Residue replacements in a nanobody against an AsnC family transcriptional regulator

The target, an AsnC family transcriptional regulator from Nitrososphaerota (possibly a single domain of it): MPKAYILINTEPDVEEEFIEEVNKLDGIVEVASVYGRYDFVVIVKSDTMEKVKDIITWKIRRIRSVKSTITLIGV

The starting binder, a nanobody of 120 residues: QVQLQESGGGSVQAGGSLRLSCVASGSTSGIEIMDWYRQAPGKQRELVAGIDSEGRTDYGDFVKGRFTISRDNAKNTVYLQMDSLKPEDTAVYYCAAYDYIFFAEDEIYWGHGTQVTVSS

Predicted complex (target, then binder):
């Protein structure tokens, strides 16, 4: 199944809101808090790459706390 | 770097209509989705409507067919037609834009907002 890794920065003070919202979504394999230039790594997996892209663009990026993202396509 | 400018806000009586516009300028070729959000005093910002480059749309539950989002890709402009307005629709309305550049950091771009006031 197609998979993507999304590196995410959130607004301050709303990280718990982000985790709660992401865990409601279909296709989420993992949400990890990380140190570095990003706050989280989210792994998304679905039947088609179009569905993976839709989860990212219509769902993840719309979570109120999300400030910026970068998407890495899994192989 | 994308700049968003909203217009079309104002005051109307309940039951009235307004049409909001949001013009995107700058590096706009990668924009995938454009959204309208609103925020009333003392409330969290909430999704009103969104539209992608293919014309697929999504609406907040409270909209219930009263608002219509549309997009003119040639003008990099998104519109929100707001009909049957209620006092509860009083808020600042924000435009947001999202791109999809793989392997490059992206951000969500926000406009400055336009006030909509609906009086009974």
């Amino acid at each position: 199944m197609p998979k993507a890794y999304i590196l995410i920065n959130t607004e301050p003070d709303v990280e718990e809101e982000f985790i709660e919202e992401v865990n409601k979504l279909d296709g989420i394999v993992e949400v990890a808090s990380v140190y570095g230039r990003y706050d989280f790594v989210v792994i998304v997996k679905s039947d088609t790459m179009e569905k993976v892209k839709d989860i990212i663009t219509w769902k993840i990026r719309r979570i109120r706390s999300v400030k910026s993202t970068i998407t890495l396509i899994g192989v | 770097q994308v700049q968003l400018q909203e217009s079309g806000g104002g005051s109307v009586q309940a039951g009235g209509s307004l049409r909001l516009s949001c013009v995107a300028s700058g590096s706009t070729s990668g924009i995938e989705i454009m959204d309208w959000y609103r925020q009333a005093p003392g409330k969290q910002r909430e999704l009103v409507a969104g539209i992608d480059s293919e014309g697929r749309t999504d609406y907040g539950d409270f909209v219930k067919g009263r608002f219509t989002i549309s997009r003119d890709n040639a003008k990099n402009t998104v519109y929100l037609q707001m009909d049957s307005l209620k006092p509860e629709d009083t808020a600042v309305y924000y435009c947001a834009a999202y791109d999809y550049i793989f392997f490059a950091e992206d951000e969500i771009y926000w406009g400055h907002g336009t006030q909509v006031t609906v009086s009974s």

The site combined a helical surface of the target, bearing Glu50, Lys53, Asp54, Thr57, Trp58, Arg61 and Arg62, with a strand from Lys67 to Ile73. The binder's CDR1 and CDR2 loops met the helical part, where its Glu32 paired with target Lys53, its Asp35 and Asp58 with target Arg62, and its Arg56 with target Glu50 and Asp54. Binder Ile33, Asp52 and Asp58 lay against target Trp58, while CDR3 reached target Arg61 and the strand.

Residues are numbered sequentially along each chain, without an antibody scheme. All structures and binding outcomes were computer predictions, and none was measured in the lab. Each step modified the parent, meaning the best design up to that point.

1. The binder with E107T was predicted to bind about as avidly as the parent. Position 107, in CDR3, made no consistent contact with the target as either glutamate or threonine. Shortening the side chain and removing its charge therefore seemed to have little to disturb, and the starting design remained the parent.

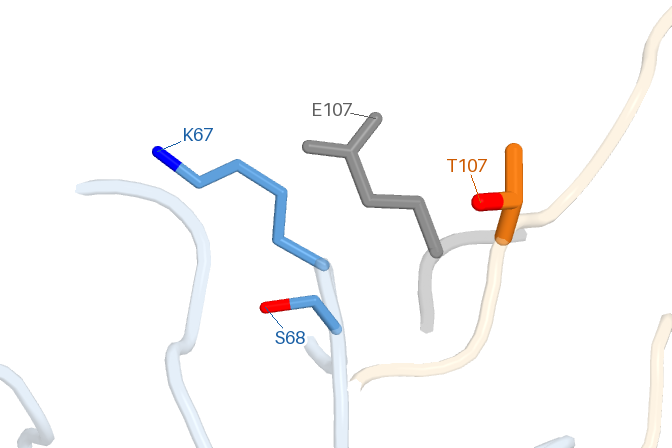
E107T beside target Lys67 and Ser68, with the old side chain in gray, the new one in orange and target residues in blue. Each close-up shows one of several predicted models, with close polar atoms joined by dashes; the text counts only contacts that most of the models share.

2. With F103V, the modelled binder appeared to hold the target about as tightly. In CDR3, Phe103 had rested on target Leu72, whereas the smaller valine found no lasting partner. Binder Phe102 also left target Thr71, and binder Asp106 lost its salt bridge to target Arg61 and its backbone hydrogen bond with target Thr69. A new contact between binder Ile101 and target Lys53 may have compensated in part. The replacement was not kept.

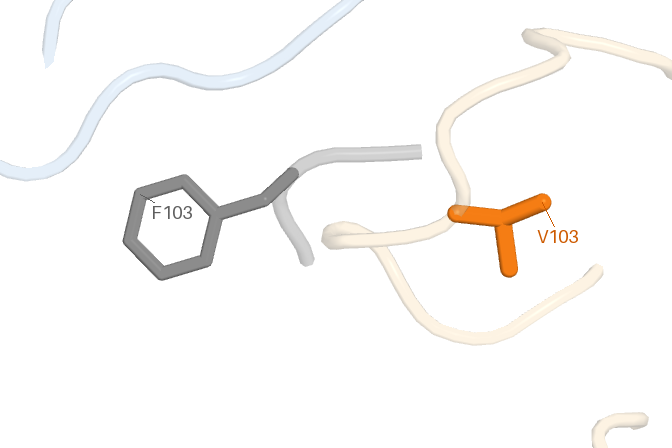
F103V, with the old binder superimposed on the new pose and no target residue near enough to draw.

3. The predicted effect of F102L with E107N on affinity was beneficial. Binder Leu102 covered target Thr71 and Ile73 as the phenylalanine had, so this patch of strand apparently needed no aromatic ring. Binder Asn107 made a hydrogen bond through its backbone to target Arg61, which the glutamate had lacked. New packing also joined binder Glu32, Tyr100 and Glu105 to target Lys53, Thr71 and Ile70, respectively. CDR3 may have settled more snugly, though neither replacement could be credited alone. Both were carried forward.

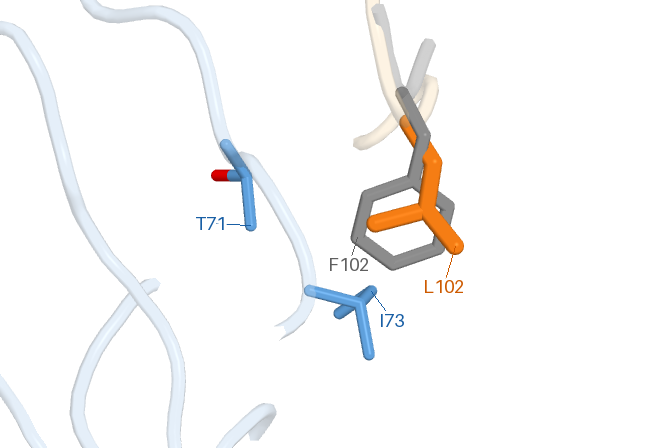
F102L with target Thr71 and Ile73.

4. Against the parent, I33L gave stronger predicted binding. In CDR1, Ile33 had touched target Thr57 and Trp58, while leucine touched Trp58 and Arg62. Leucine is similarly hydrophobic but branches one carbon farther from the backbone, a shape that perhaps better fitted the tryptophan ring and the arginine's hydrocarbon stem. Leu33 entered the parent.

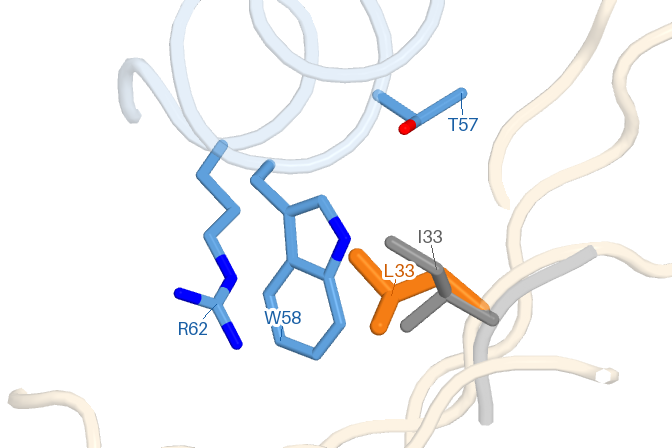
I33L among target Thr57, Trp58 and Arg62.

5. The bottom line on F103A, A104T and D106L together was poorer predicted binding. Binder Phe103 by now lay against target Leu72 and Ile73 and shared a backbone hydrogen bond with target Thr71; alanine kept none of this. Binder position 104 only grazed the strand either way. Binder Leu106 retained the backbone bond to target Thr69 and leaned on that residue and Arg61, but could not replace the aspartate's salt bridge to the arginine. Binder Glu32 also lost its salt bridge, and binder Tyr100 some of its packing. The missing polar contacts were a plausible cause, but blame could not be apportioned, and all three replacements were dropped.

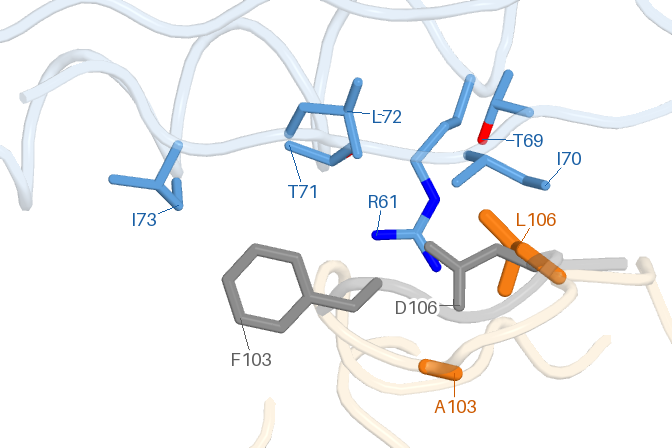
D106L and F103A with target Arg61 and Thr69 through Ile73.

6. The binder with Y98V and N107S was expected to bind far less avidly than the parent. In CDR3, Tyr98 had spanned target Arg61 and Arg62, while valine reached only Arg61. Binder Ser107 merely brushed target Lys67, and the backbone hydrogen bonds to target Arg61 from binder positions 107 and 99 both disappeared. Among other shifts, binder Asp106 gained contact with target Thr69, but the looser hold on Arg61 probably outweighed this. The pair was discarded.

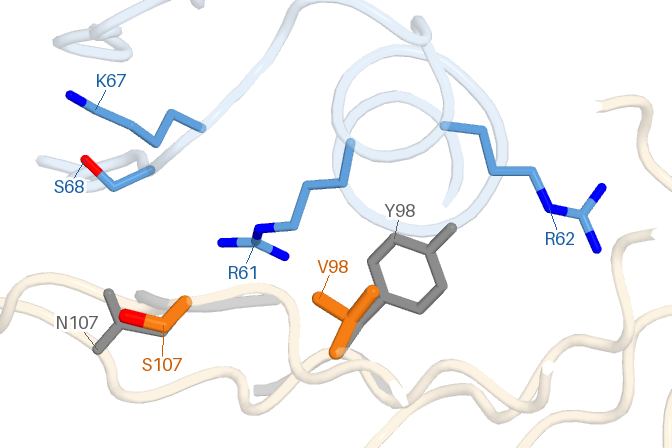
N107S and Y98V with target Arg61, Arg62, Lys67 and Ser68.

7. With E32D, the binder appeared in the prediction to bind about as tightly. The shorter aspartate in CDR1 preserved the salt bridge to target Lys53 but gave up the glutamate's packing against target Lys53 and Thr57. This suggested that side-chain length mattered little while the charges stayed paired. The parent retained Glu32.

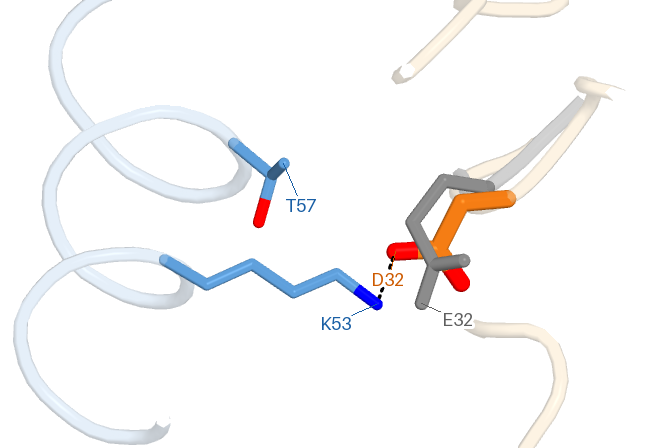
E32D with target Lys53 and Thr57.

8. The computed effect of R56E with D58N on affinity was severely detrimental. In CDR2, Arg56 had formed a salt bridge with target Asp54, and Asp58 had paired with target Arg62 while lying against target Trp58. The altered binder could not be placed reliably, so its contacts were unknown. Putting a negative charge opposite an aspartate and neutralizing an arginine's partner would both be expected to spoil the charge match. Neither replacement was kept.

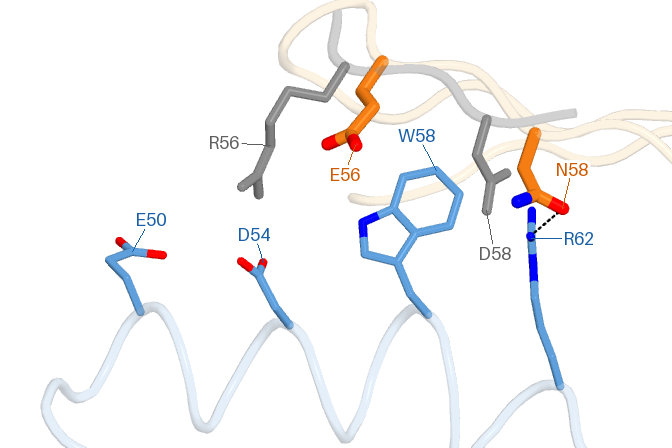
D58N and R56E with target Glu50, Asp54, Trp58 and Arg62.

9. Compared with the parent, Y100F was roughly equivalent in predicted binding. With or without its hydroxyl, this CDR3 ring contacted target Lys53, Ile56, Thr57 and Thr71, bridging helix and strand. The ring alone seemed sufficient in this parent, which stayed unchanged.

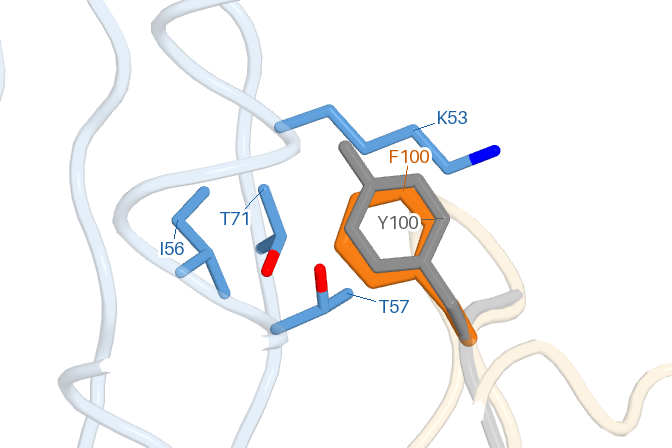
Y100F with target Lys53, Ile56, Thr57 and Thr71.

10. For D58W, the bottom line was much poorer predicted binding. The binder lost the aspartate that touched target Trp58 and paired with target Arg62, and no trustworthy arrangement of the complex emerged. Lost charge, added bulk or both could have been responsible. Together with step 8, this suggested that a small acidic side chain suited the position, and binder Asp58 stayed.

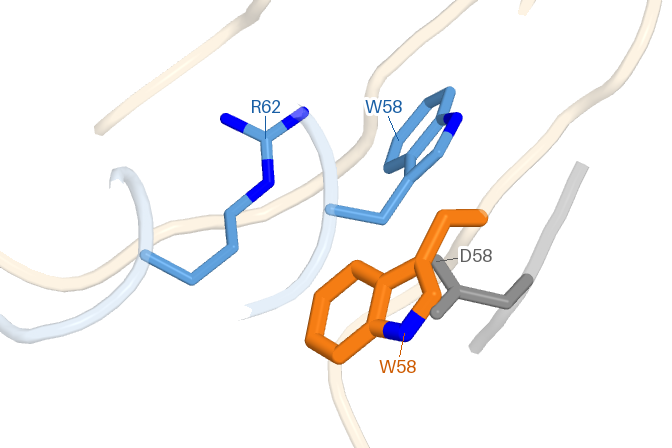
The binder's D58W with the target's Trp58 and Arg62.

11. The binder with D52N was predicted to bind more avidly than the parent. This CDR2 residue sat against target Trp58 before and after, so the contacts did not explain the gain. One possibility is that a neutral amide was easier to bury beside an aromatic ring than a carboxylate with no salt bridge to the target. Asn52 was carried forward.

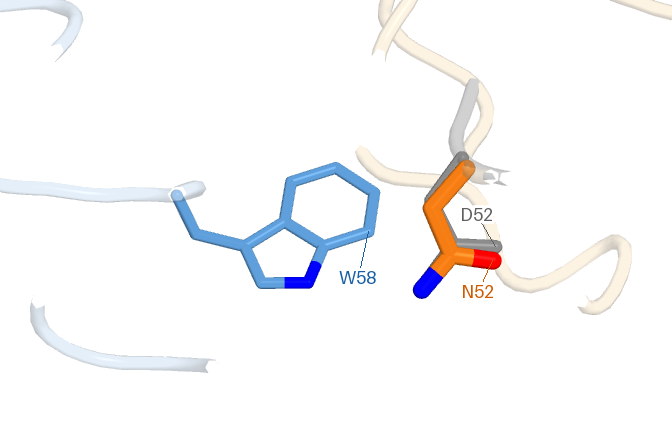
D52N beside target Trp58.

12. With Y100F, now in the parent carrying Asn52, the modelled binder appeared to bind less tightly. Phenylalanine again matched tyrosine's contacts with target Lys53, Ile56, Thr57 and Thr71, and binder Arg56 even gained a salt bridge to target Glu50. Nothing in these contacts accounted for the loss. The contrast with step 9 showed that a replacement can fare differently in closely related parents. Tyr100 was retained.

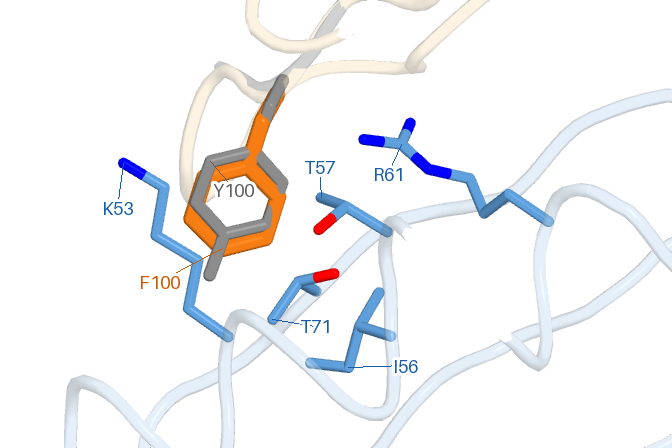
Y100F with target Lys53, Ile56, Thr57, Arg61 and Thr71.

13. The expected effect of E32M with R56S on affinity was strongly detrimental. Binder Glu32 had paired with target Lys53, and binder Arg56 with target Asp54. Neither methionine nor serine can form a salt bridge, and the binder's position became too uncertain to read contacts from. Losing charge pairs in both CDR1 and CDR2 was a likely cause, although their separate shares were unknown. Both replacements were rejected.

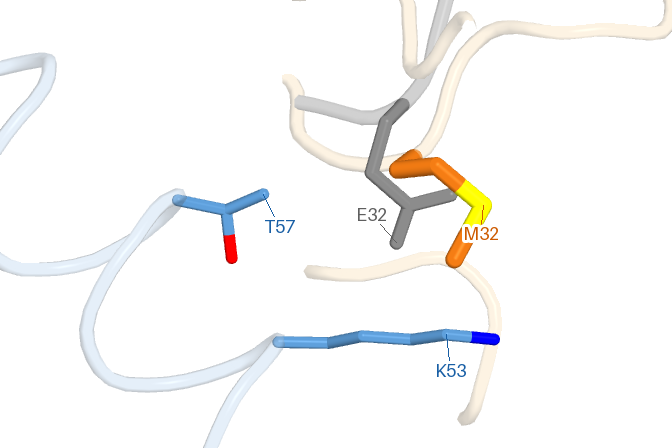
E32M with target Lys53 and Thr57.

14. Set against the parent, A104K was about equivalent in computed binding. Alanine and lysine alike only skimmed target Thr69 and Ile70. This CDR3 side chain probably pointed toward solvent, where extra length and charge would matter little. The parent kept Ala104.

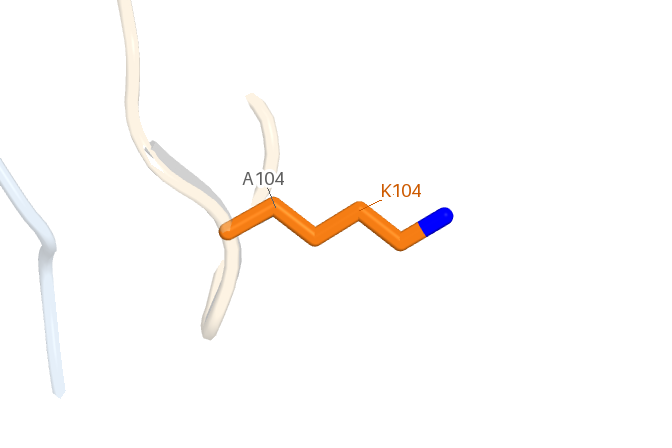
A104K, with no target residue close enough to be shown.

15. The verdict on F103G was improved predicted binding. Glycine gave up the ring's contacts with target Leu72 and Ile73 but preserved the backbone hydrogen bond with target Thr71, and binder Arg56 gained a salt bridge to target Glu50. Glycine can adopt backbone angles that are unfavorable for other residues, which may have eased CDR3 against the strand. That would fit the failure of valine and alanine to hold contact here, although they were tried in other sequence contexts. Gly103 joined the parent.

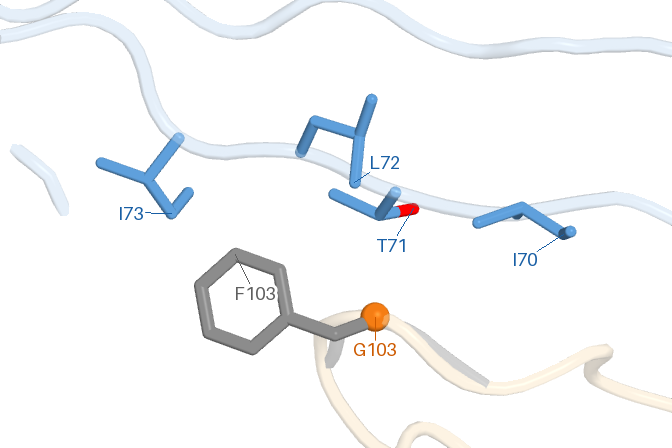
F103G alongside target Ile70, Thr71, Leu72 and Ile73.

16. The binder with Y100F, this time alongside Gly103, was expected to bind less avidly than the parent. Tyrosine touched target Lys53, Thr57 and Thr71, and phenylalanine added target Ile56, so the contacts again offered no explanation. The hydroxyl may have helped indirectly in the parents carrying Asn52, but no hydrogen bond from it to the target was evident. Tyr100 stayed.

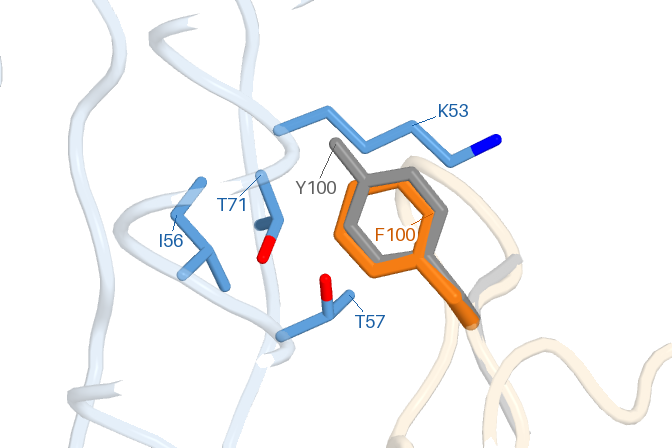
Y100F among target Lys53, Ile56, Thr57 and Thr71.

17. With E32D, D99E and I108V, the modelled binder appeared to bind more tightly. Binder Asp32 kept the salt bridge to target Lys53 while shedding packing, as in step 7. Binder Glu99 maintained the backbone hydrogen bond to target Arg61, and binder Val108, like the isoleucine, made only glancing contact. Binder Asp106 gained a backbone hydrogen bond to target Arg61, a possible source of the improvement. E32D alone had been neutral in an earlier parent, but no single replacement could be credited here. All three were kept.

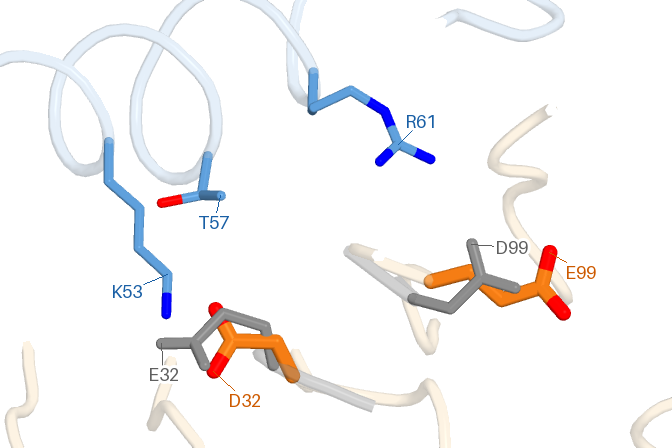
E32D and D99E with target Lys53, Thr57 and Arg61.

18. Relative to the parent, Y98F was about equivalent in predicted binding. Either ring at this CDR3 position lay against target Arg61. Aromatic faces commonly associate with arginine, and the hydroxyl seemed to add little. The parent retained Tyr98.

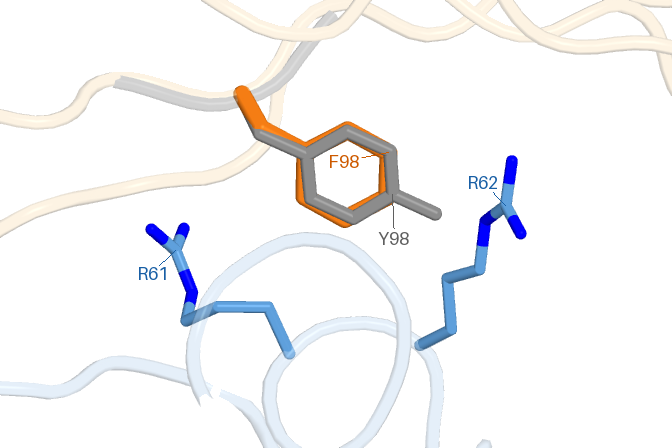
Y98F with target Arg61 and Arg62.

The best design overall came from step 17 and carried E32D, I33L, D52N, D99E, F102L, F103G, E107N and I108V. It was predicted to bind far better than the starting nanobody, and its interface was modelled with confidence.

Its sequence: QVQLQESGGGSVQAGGSLRLSCVASGSTSGIDLMDWYRQAPGKQRELVAGINSEGRTDYGDFVKGRFTISRDNAKNTVYLQMDSLKPEDTAVYYCAAYEYILGAEDNVYWGHGTQVTVSS

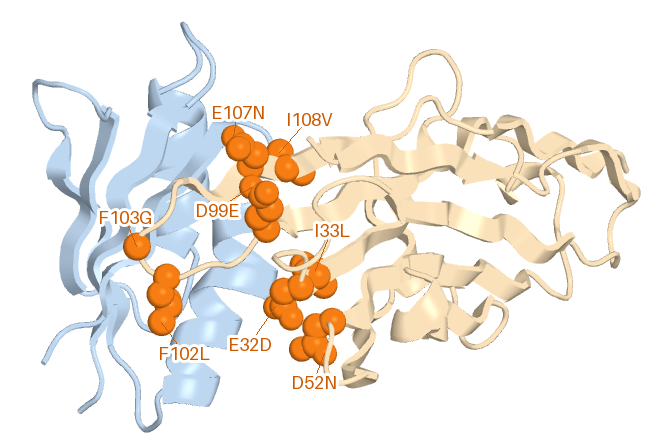
The whole final complex, with the target in pale blue, the binder in pale orange and side chains that differ from the start as orange spheres.

On the target's helical surface, the predictions favored matched charges: an acid at binder position 32 for target Lys53, binder Asp35 and Asp58 for target Arg62, and binder Arg56 for target Asp54. Around target Trp58, they preferred leucine to isoleucine at binder position 33 and neutral asparagine to aspartate at 52. Framework residues Leu47 and Arg45 added contacts with target Arg62 and Arg64, respectively, although they, like Asp35, were never varied.

In CDR3, the predictions favored surrounding target Arg61 with an aromatic ring at binder position 98 and backbone hydrogen bonds from positions 99, 106 and 107. Binder Tyr100 bridged helix and strand, Leu102 covered target Thr71 and Ile73, and binder Glu105 met target Ser68 and Ile70. Binder Gly103 and Asp106 paired backbone to backbone with the strand, where position 103 needed no side chain.

The changes most to avoid, by these predictions, were those that disrupted the CDR2 salt bridges, since every step replacing binder Arg56 or Asp58 fared far worse. Combinations that stripped polar contacts from target Arg61 were also disfavored, and removing the hydroxyl of binder Tyr100 never helped.